User: The target is an RNase H type-1 domain-containing protein from Actinomycetota.

Target sequence: MSRQYVIEADGGSRGNPGPAAYGTVVRDANDGRIVAEAAGYLGETTNNVAEYNGLVTGLQIVARLDPEAHVEARLDSKLVVEQMSGRWKIKHPDMRQLALQARDAFPAHQVTYTWVPREQNKLADALVNESLDAIAVGSDGEIERLY

Starting antibody Fv, with heavy (HC) and light (LC) chains each numbered sequentially: VH: DVQLQESGPSLVKPSQTLSLTCSVTGDSISDFEWSWIRKFPGNRLEYMGFVEDDDYKDYNPSLKSRISITRDTSKNQYYLDLNSVTTEDTATYYCANDYMGYWGQGTLVTVSA VL: DIVLTQSPATLSVTPGNSVSLSCRASQSVSDYLHWYQQKSHESPRLLIKYADELESGIPSRFSGSGSGTDFTLSINSVETEDFGMYFCQQDEDNPLTFGGGTKLEIK

This is the structural model for those sequences.
């Protein structure tokens, strides 16, 4: 039986542009249990680049867990949701490249994109800040937790 | 809901710079693309350019040498500067978010000596 | 630049009849084609996005169809409030461009 997963993805830049990180949470859709968490430092870049990286990483994680799964990707970025849904034209070249990476990471017909308010994306946001805080104290800012 | 309001002079002399402000209020402003469009006498609409929330910009090539679109996200304002205007720049100027279908009320700018 | 040609330039109709407005692109715009209404002394109002998606709050008598280069806006049973200008707009390629408009007027 193909499984269903929920991705909660986020990204942020302190300064925009500035030090940026992504965060992503992968849940089993049936019981809501977290099966993976990831975050990573992106160097100096923008909020939108960071948001897309959270999505790409989340899709890559699900591809390793079950490449035949269905995924609901939740983001608090209207831009990413609308662009990945094909509703908004992607005009920025960096976003275009990241959208291609997301489409290469997991079959497009198995993914749906849902916009959520910021208060419903707090775990992914916390991972972004955990990565940036780690960088600030000299750690590498890379986080991966499998459950 | 998002509301847009254009402001600026209604009369500009030839060779001067036309400067307009778009003030935006409402939900979720930071993720949007913000555009300037103008409507000439005779109902022709011309897309002038846009700025994205991460400051990526693109301009209509016909205006590229004399247009600037900028933003101040702390004020939720977007600006149009059009240099070296002529009487052919007389138009109603709109700010807009094309994806959500939000347009300001428009402001008529007349270029006249 | 992608040129959008709207026809007819003027369409006269008796309320209650149905009409179709044409927009043709000089090259493919896929489904990145949108329709706006503008009444006298008003800002443009988005009616249809992405060729066939009805915008929230727009009456169901409006519909859109087409893809690539040939697009149609249909109004079933035109009402008196529907008279005004109609523009198509593409955002497949920069610069974004508008059609010349169709004036819908009372016969």
């Amino acid at each position: 039986m193909s499984r269903q997963y929920v991705i909660e993805a986020d990204g942020g830049s302190r300064g925009n542009p500035g030090p940026a990180a992504y965060g992503t949470v992968v849940r089993d859709a049936n019981d809501g249990r977290i099966v993976a968490e990831a975050a990573g430092y992106l160097g100096e870049t923008t909020n939108n680049v960071a948001e897309y990286n959270g999505l790409v990483t989340g899709l890559q994680i699900v591809a390793r867990l079950d490449p035949e799964a269905h995924v609901e990707a939740r983001l608090d970025s209207k831009l990413v949701v609308e662009q990945m849904s094909g509703r908004w034209k992607i005009k920025h070249p960096d976003m275009r490249q990241l959208a291609l990476q997301a489409r290469d990471a997991f079959p497009a017909h198995q993914v749906t994109y849902t916009w959520v308010p910021r208060e419903q994306n707090k775990l992914a946001d916390a991972l972004v800040n955990e990565s940036l805080d780690a960088i600030a104290v000299g750690s590498d800012g890379e986080i991966e937790r499998l459950y | 809901d998002v509301q847009l309001q254009e402001s600026g002079p209604s009369l500009v002399k030839p060779s001067q710079t036309l400067s307009l402000t778009c003030s935006v209020t409402g939900d979720s402003i930071s993720d949007f693309e913000w555009s300037w469009i103008r409507k000439f006498p005779g109902n022709r609409l011309e897309y002038m350019g846009f700025v994205e929330d991460d400051d990526y910009k693109d301009y209509n090539p016909s205006l590229k040498s004399r247009i600037s679109i900028t933003r101040d996200t702390s004020k939720n304002q977007y600006y149009l500067d059009l240099n070296s205007v002529t009487t052919e720049d007389t138009a109603t100027y709109y700010c807009a978010n094309d994806y959500m279908g939000y347009w300001g009320q428009g402001t008529l700018v007349t270029v006249s000596a | 630049d992608i040129v959008l040609t709207q026809s007819p330039a003027t369409l006269s109709v008796t309320p209650g009849n149905s009409v179709s407005l044409s927009c043709r692109a000089s090259q493919s715009v896929s489904d990145y084609l949108h329709w706006y209404q503008q009444k006298s002394h008003e800002s443009p109002r988005l009616l249809i996005k992405y060729a066939d998606e009805l915008e929230s709050g727009i009456p169901s008598r409006f519909s859109g169809s087409g893809s690539g280069t040939d697009f149609t806006l249909s109004i079933n049973s035109v009402e008196t409030e529907d008279f005004g200008m109609y523009f198509c707009q593409q955002d497949e390629d920069n610069p974004l461009t508008f059609g010349g408009g169709t004036k819908l007027e009372i016969k």

Expert: All structures and binding effects here are computed predictions, so experiments might show something different.

User: Hypothetically, would HC D54E make this binder worse at binding the target or better?

Expert: Worse, by prediction. HC Asp54 in CDR-H2 rests against target Thr46 and hydrogen-bonds to target Asn48. Glutamate keeps the charge but adds a methylene, which may overshoot those partners. The design has no reliable pose to confirm that.

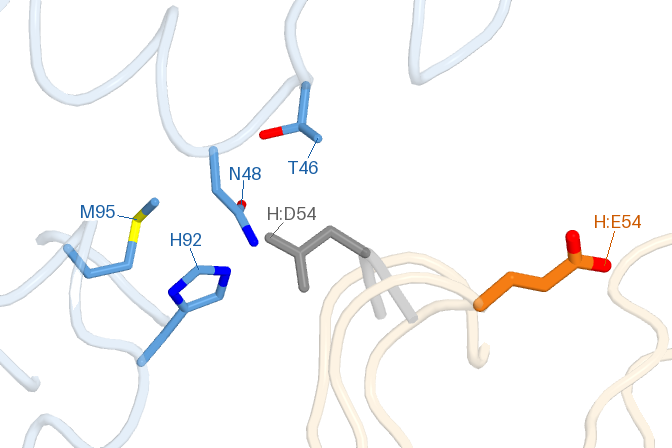
HC D54E overlaid on the parent's pose near target Thr46 and Asn48, with the old side chain gray, the new one orange and target residues blue. Each close-up shows one of several predicted models, with close polar atoms joined by dashes; the text counts only contacts that most of the models share.

User: Thinking about HC D31N for the binder. Worth it?

Expert: Probably not on this parent; binding is predicted to fall. HC Asp31 in CDR-H1 only grazes target Asp76 through Leu79 and Trp88. Asparagine removes its charge, but the design cannot be placed confidently, and such faint contacts don't explain the loss.

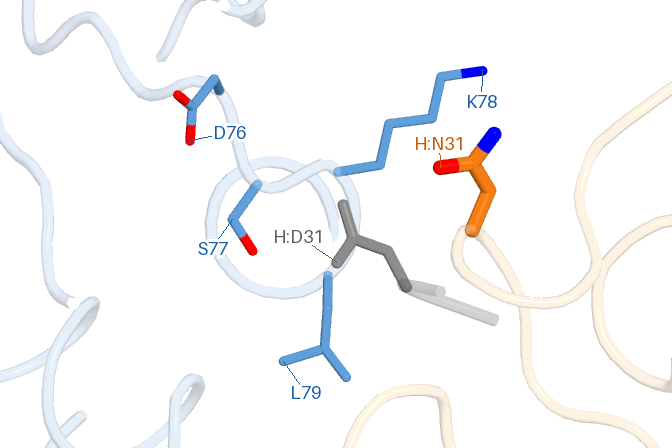
HC D31N beside target Asp76, Ser77, Lys78 and Leu79.

User: Assess whether HC E33D with HC F50Y is likely to gain or lose affinity.

Expert: Likely to lose a great deal of predicted affinity. Both residues meet target Lys91, HC Glu33 through a salt bridge and HC Phe50 through packing. A shorter acid might fall out of reach, or the added hydroxyl might crowd the lysine. No dependable pose emerges, and neither mutation can be blamed alone.

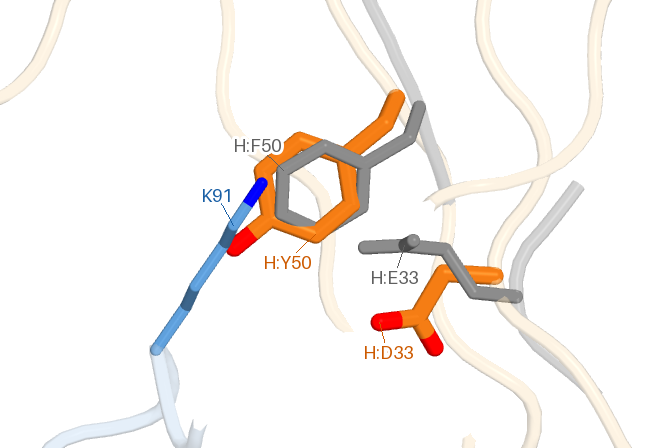
HC E33D and HC F50Y around target Lys91.

User: Rate HC D54N with LC E92Y as positive, negative, or null for affinity.

Expert: Strongly negative, the prediction says. Tyrosine cannot keep the salt bridge from LC Glu92 in CDR-L3 to target Lys89, and a neutral amide at HC 54 may alter the hydrogen bond to target Asn48. The binding geometry is uncertain, so either could matter.

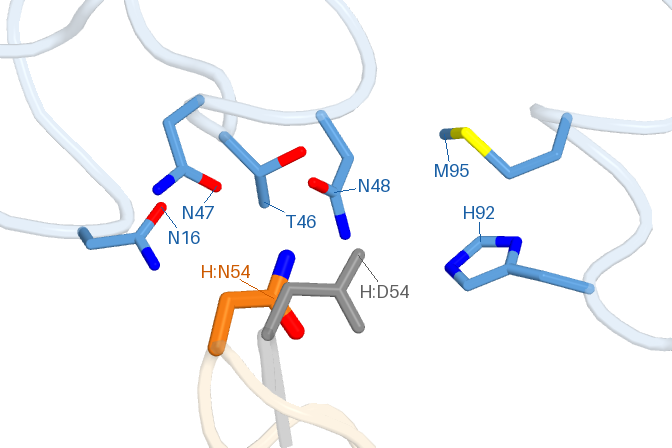
HC D54N near target Asn16, Thr46 and Asn48.

User: Would HC E52D with HC Y99N make binding worse or better?

Expert: Better, as modelled, and this design becomes the parent. HC Tyr99 in CDR-H3 lies against target Trp88 and hydrogen-bonds to target Lys91. The smaller asparagine keeps the tryptophan contact, packs against target Lys89 and bonds to its backbone. HC 52 stays peripheral, brushing target His92 and now Asn48.

The pose also shifts. HC Asp54 gains hydrogen bonds to target Asn16 and the Asn48 backbone, and HC Asp98 forms a salt bridge with target Lys89. Meanwhile HC Tyr56 leaves target Pro93, LC Tyr32 leaves target Lys89, and LC Tyr50 loses its bond to the target Arg87 backbone. The gain may come from this reseating, with neither mutation isolated as its cause.

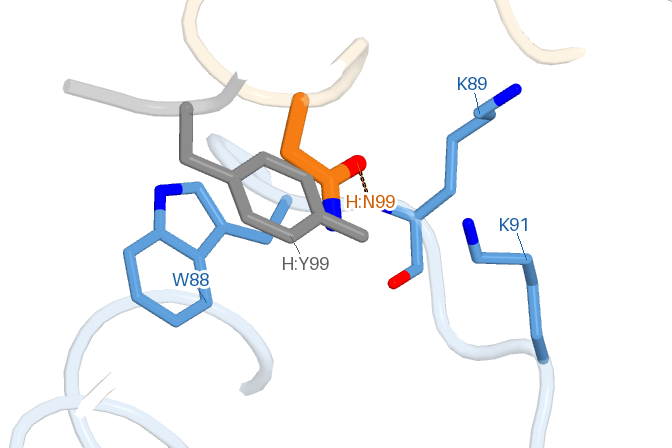
HC Y99N beside target Trp88, Lys89 and Lys91.

User: Is HC D54S worth making?

Expert: Probably not; weaker binding is expected. HC Asp54 now hydrogen-bonds to target Asn16, Thr46 and Asn48, including the Asn48 backbone. Serine touches target Asn16 and Thr46 but makes none of those bonds. A short hydroxyl apparently cannot replace a carboxylate that accepts from several donors.

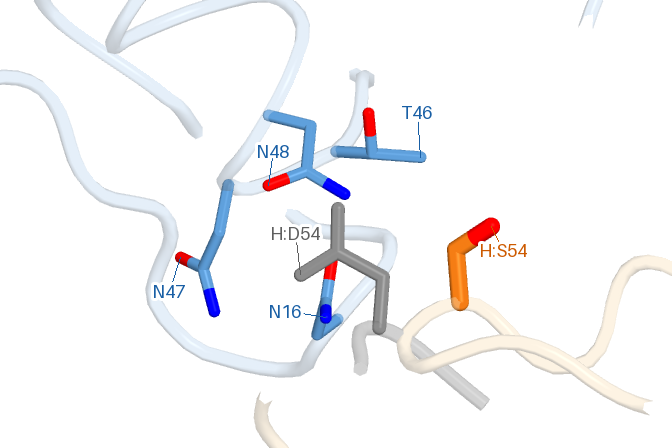
HC D54S among target Asn16, Thr46, Asn47 and Asn48.

User: Is HC F32L with HC E33R likely to gain or lose affinity?

Expert: Predicted to lose heavily. HC Phe32 packs against target Lys78 and Trp88, while HC Glu33 pairs with target Lys91. Leucine gives up the aromatic face, and arginine brings a positive charge toward a lysine. Both are plausible costs, though no trustworthy pose shows them.

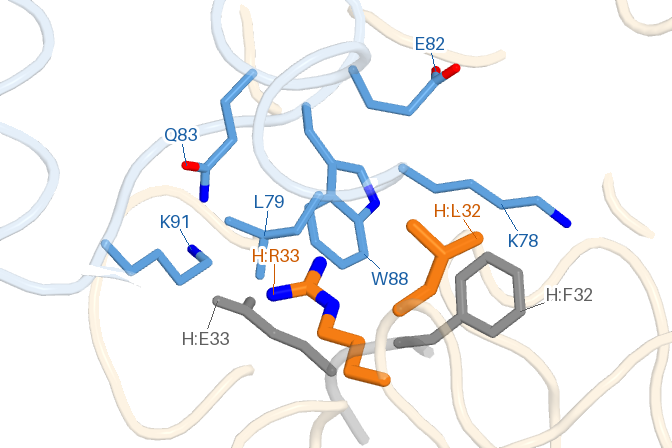
HC F32L and HC E33R near target Lys78, Trp88 and Lys91.

User: How does HC D54Q rate: positive, negative, or null?

Expert: Negative for predicted affinity. The aspartate's network gives way to a bond from the glutamine's backbone to target Asn16 and packing against target Asn47. HC Glu33 gains packing against target Lys91, but target Lys89 loses its salt bridge to HC Asp98 and its hydrogen bonds to LC Tyr36 and LC Gln89. The longer, neutral side chain seems to unsettle contacts well beyond its own.

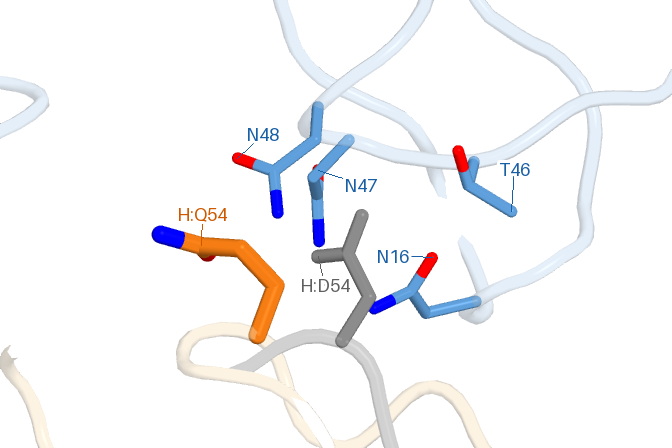
HC D54Q with target Asn16, Thr46, Asn47 and Asn48.

User: Hypothetically, would HC D53N with LC P95I bind worse or better?

Expert: Better, according to the prediction, so both mutations join the parent. HC Asn53 keeps the aspartate's hydrogen bond to target Asn48, and neighbouring HC Asp54 gains packing against target Thr46. LC 95 has no lasting target contact as proline or isoleucine. Less charge crowding in CDR-H2 or a freer CDR-L3 backbone could help, but the contacts don't settle it.

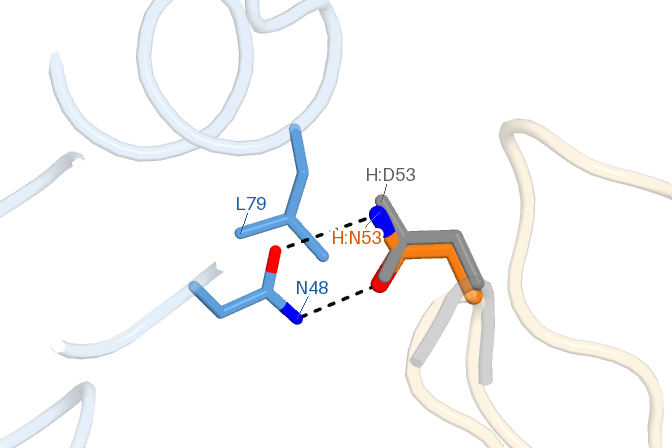
HC D53N beside target Asn48 and Leu79.

User: Thinking about HC Y56S. Worth it?

Expert: Probably not; binding is predicted to fall sharply. HC Tyr56 in CDR-H2 leans on target His92, and with serine there is no convincing pose. Serine is presumably too small to supply the ring's packing surface.

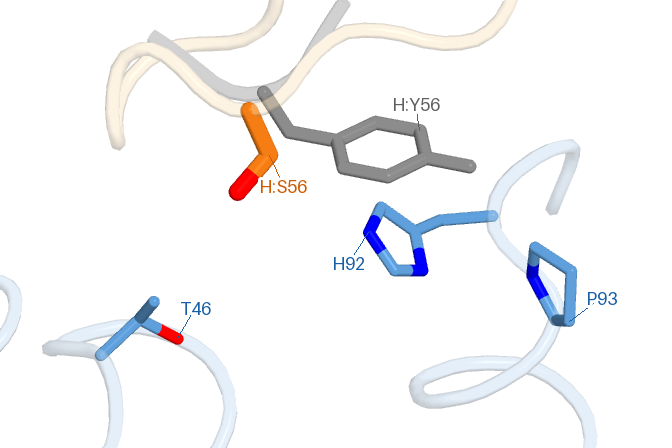
HC Y56S near target Thr46, His92 and Pro93.

User: Assess HC D54Q with HC Y56L: gain or loss?

Expert: A large loss of affinity is expected. In the parent, HC Asp54 bonds to target Asn16 and Asn48, and HC Tyr56 meets target His92. This design's placement is unresolved. Glutamine alone already fares worse on an earlier parent, and losing the aromatic ring may add to the cost.

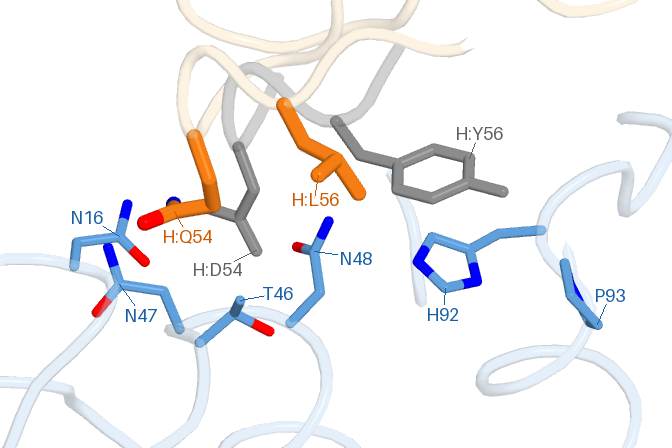
HC D54Q and HC Y56L overlaid on the parent's pose near target Asn16, Asn48 and His92.

User: Rate HC D31N on the current parent as positive, negative, or null.

Expert: Positive, as computed, and it is carried forward. HC Asp31 only skims target Trp88; asparagine skims that and target Lys78, while HC Met100 loses its packing against the tryptophan. These contacts don't explain the gain. The same mutation fares worse on the starting design, so its effect appears to depend on the surrounding sequence or pose.

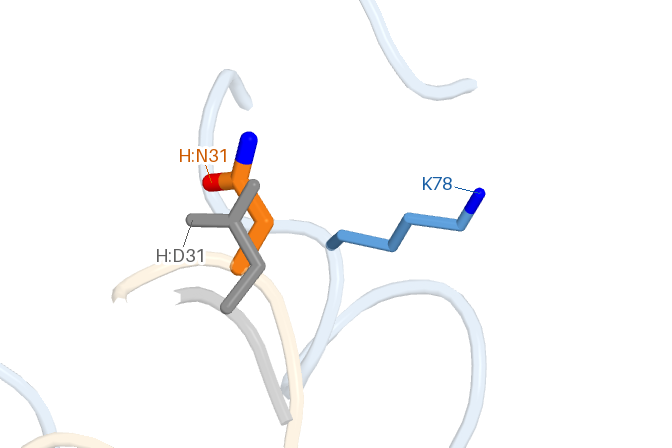
HC D31N beside target Lys78.

User: Would HC D54H make the binder worse or better?

Expert: Far worse, by prediction. HC Asp54 bonds to target Asn16, Thr46 and Asn48, whereas the histidine design finds no reliable placement. A bulky, mostly neutral ring probably fits poorly where a compact acid sits.

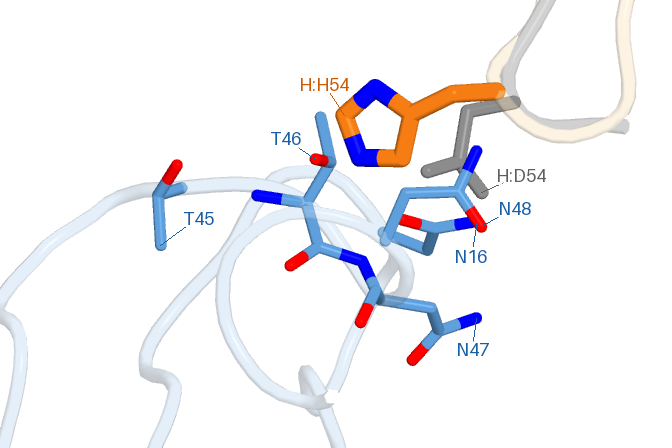
HC D54H overlaid on the parent's pose near target Asn16, Thr46 and Asn48.

User: What about LC E92D? Worth it?

Expert: Not for binding; little change is expected, and the parent stays. LC Glu92 now bonds to target Lys89 through its own backbone, while aspartate makes only glancing contact. The starting salt bridge is already absent, which may be why shortening the acid matters little.

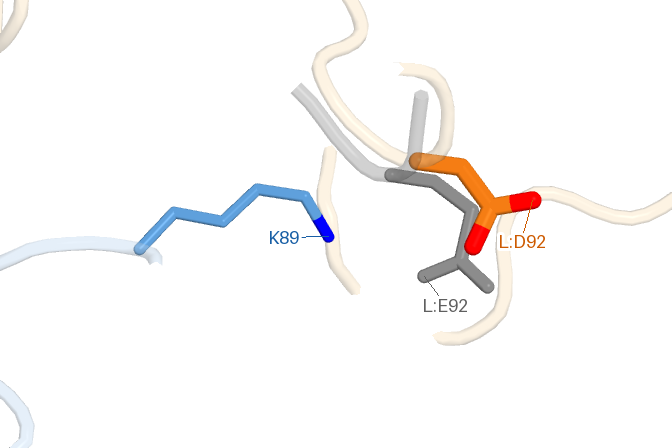
LC E92D beside target Lys89.

User: Assess whether HC F32V with HC E33D is likely to gain or lose affinity.

Expert: Likely to lose, by a wide predicted margin. HC Val32 keeps the phenylalanine's partners, target Lys78 and Trp88. HC 33 trades faint contacts with target Leu79, Gln83 and Lys89 for a brush with target Lys91.

Elsewhere, HC Asn31 gains packing against target Ser77 and a backbone-to-backbone bond with target Leu79, and LC Tyr50 bonds to the target Trp88 backbone. However, target Lys91 loses the salt bridge it now has with HC Asp98, along with packing and a backbone hydrogen bond from LC Asn94. Those losses may outweigh the gains, though the mutations' shares are unknown.

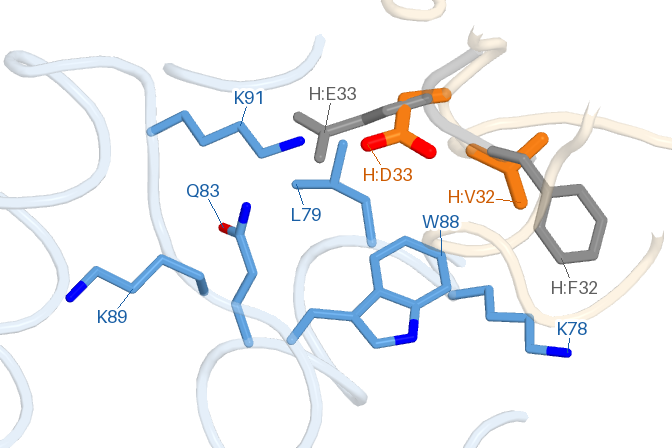
HC F32V and HC E33D near target Lys78, Trp88 and Lys91.

User: Which design is best overall?

Expert: The one carrying HC D31N, E52D, D53N and Y99N with LC P95I. It is predicted to bind far better than the start, with moderate confidence in its interface.

Final sequence: VH: DVQLQESGPSLVKPSQTLSLTCSVTGDSISNFEWSWIRKFPGNRLEYMGFVDNDDYKDYNPSLKSRISITRDTSKNQYYLDLNSVTTEDTATYYCANDNMGYWGQGTLVTVSA VL: DIVLTQSPATLSVTPGNSVSLSCRASQSVSDYLHWYQQKSHESPRLLIKYADELESGIPSRFSGSGSGTDFTLSINSVETEDFGMYFCQQDEDNILTFGGGTKLEIK

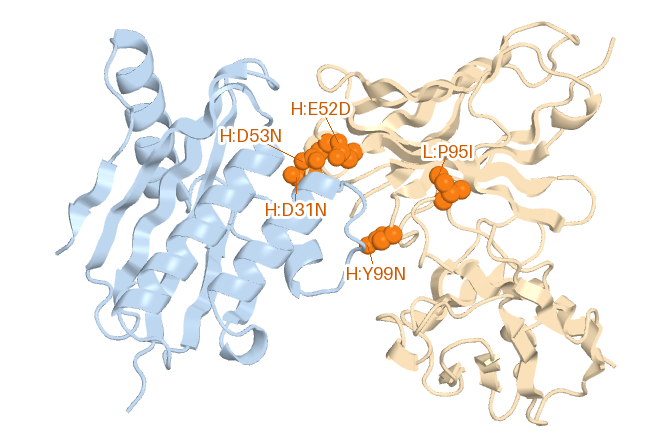
The final complex, with the target pale blue, the binder pale orange and side chains that differ from the start as orange spheres.

User: What does this target want from a binder?

Expert: The predictions most clearly favor a short acid at HC 54, bonding to target Asn16, Thr46 and Asn48, with HC Asn53 also engaging target Asn48. They favor an aromatic ring at HC 56 against target His92 and, on the evidence of paired mutations only, HC Phe32 against target Lys78 and Trp88 and a small amide at HC 99 by that tryptophan.

In the best design, target Lys91 is held by acidic HC Asp98, aromatic HC Phe50 and polar LC Asn94. Target Lys89 meets LC Tyr32 and the LC Glu92 backbone, while LC Tyr50 bonds to the target Arg87 backbone.

The predictions argue against lengthening, shrinking or neutralizing HC Asp54, stripping the ring from HC Tyr56, or changing HC Glu33 together with HC Phe32 or HC Phe50. They also favor retesting peripheral positions such as HC 31 once the parent changes.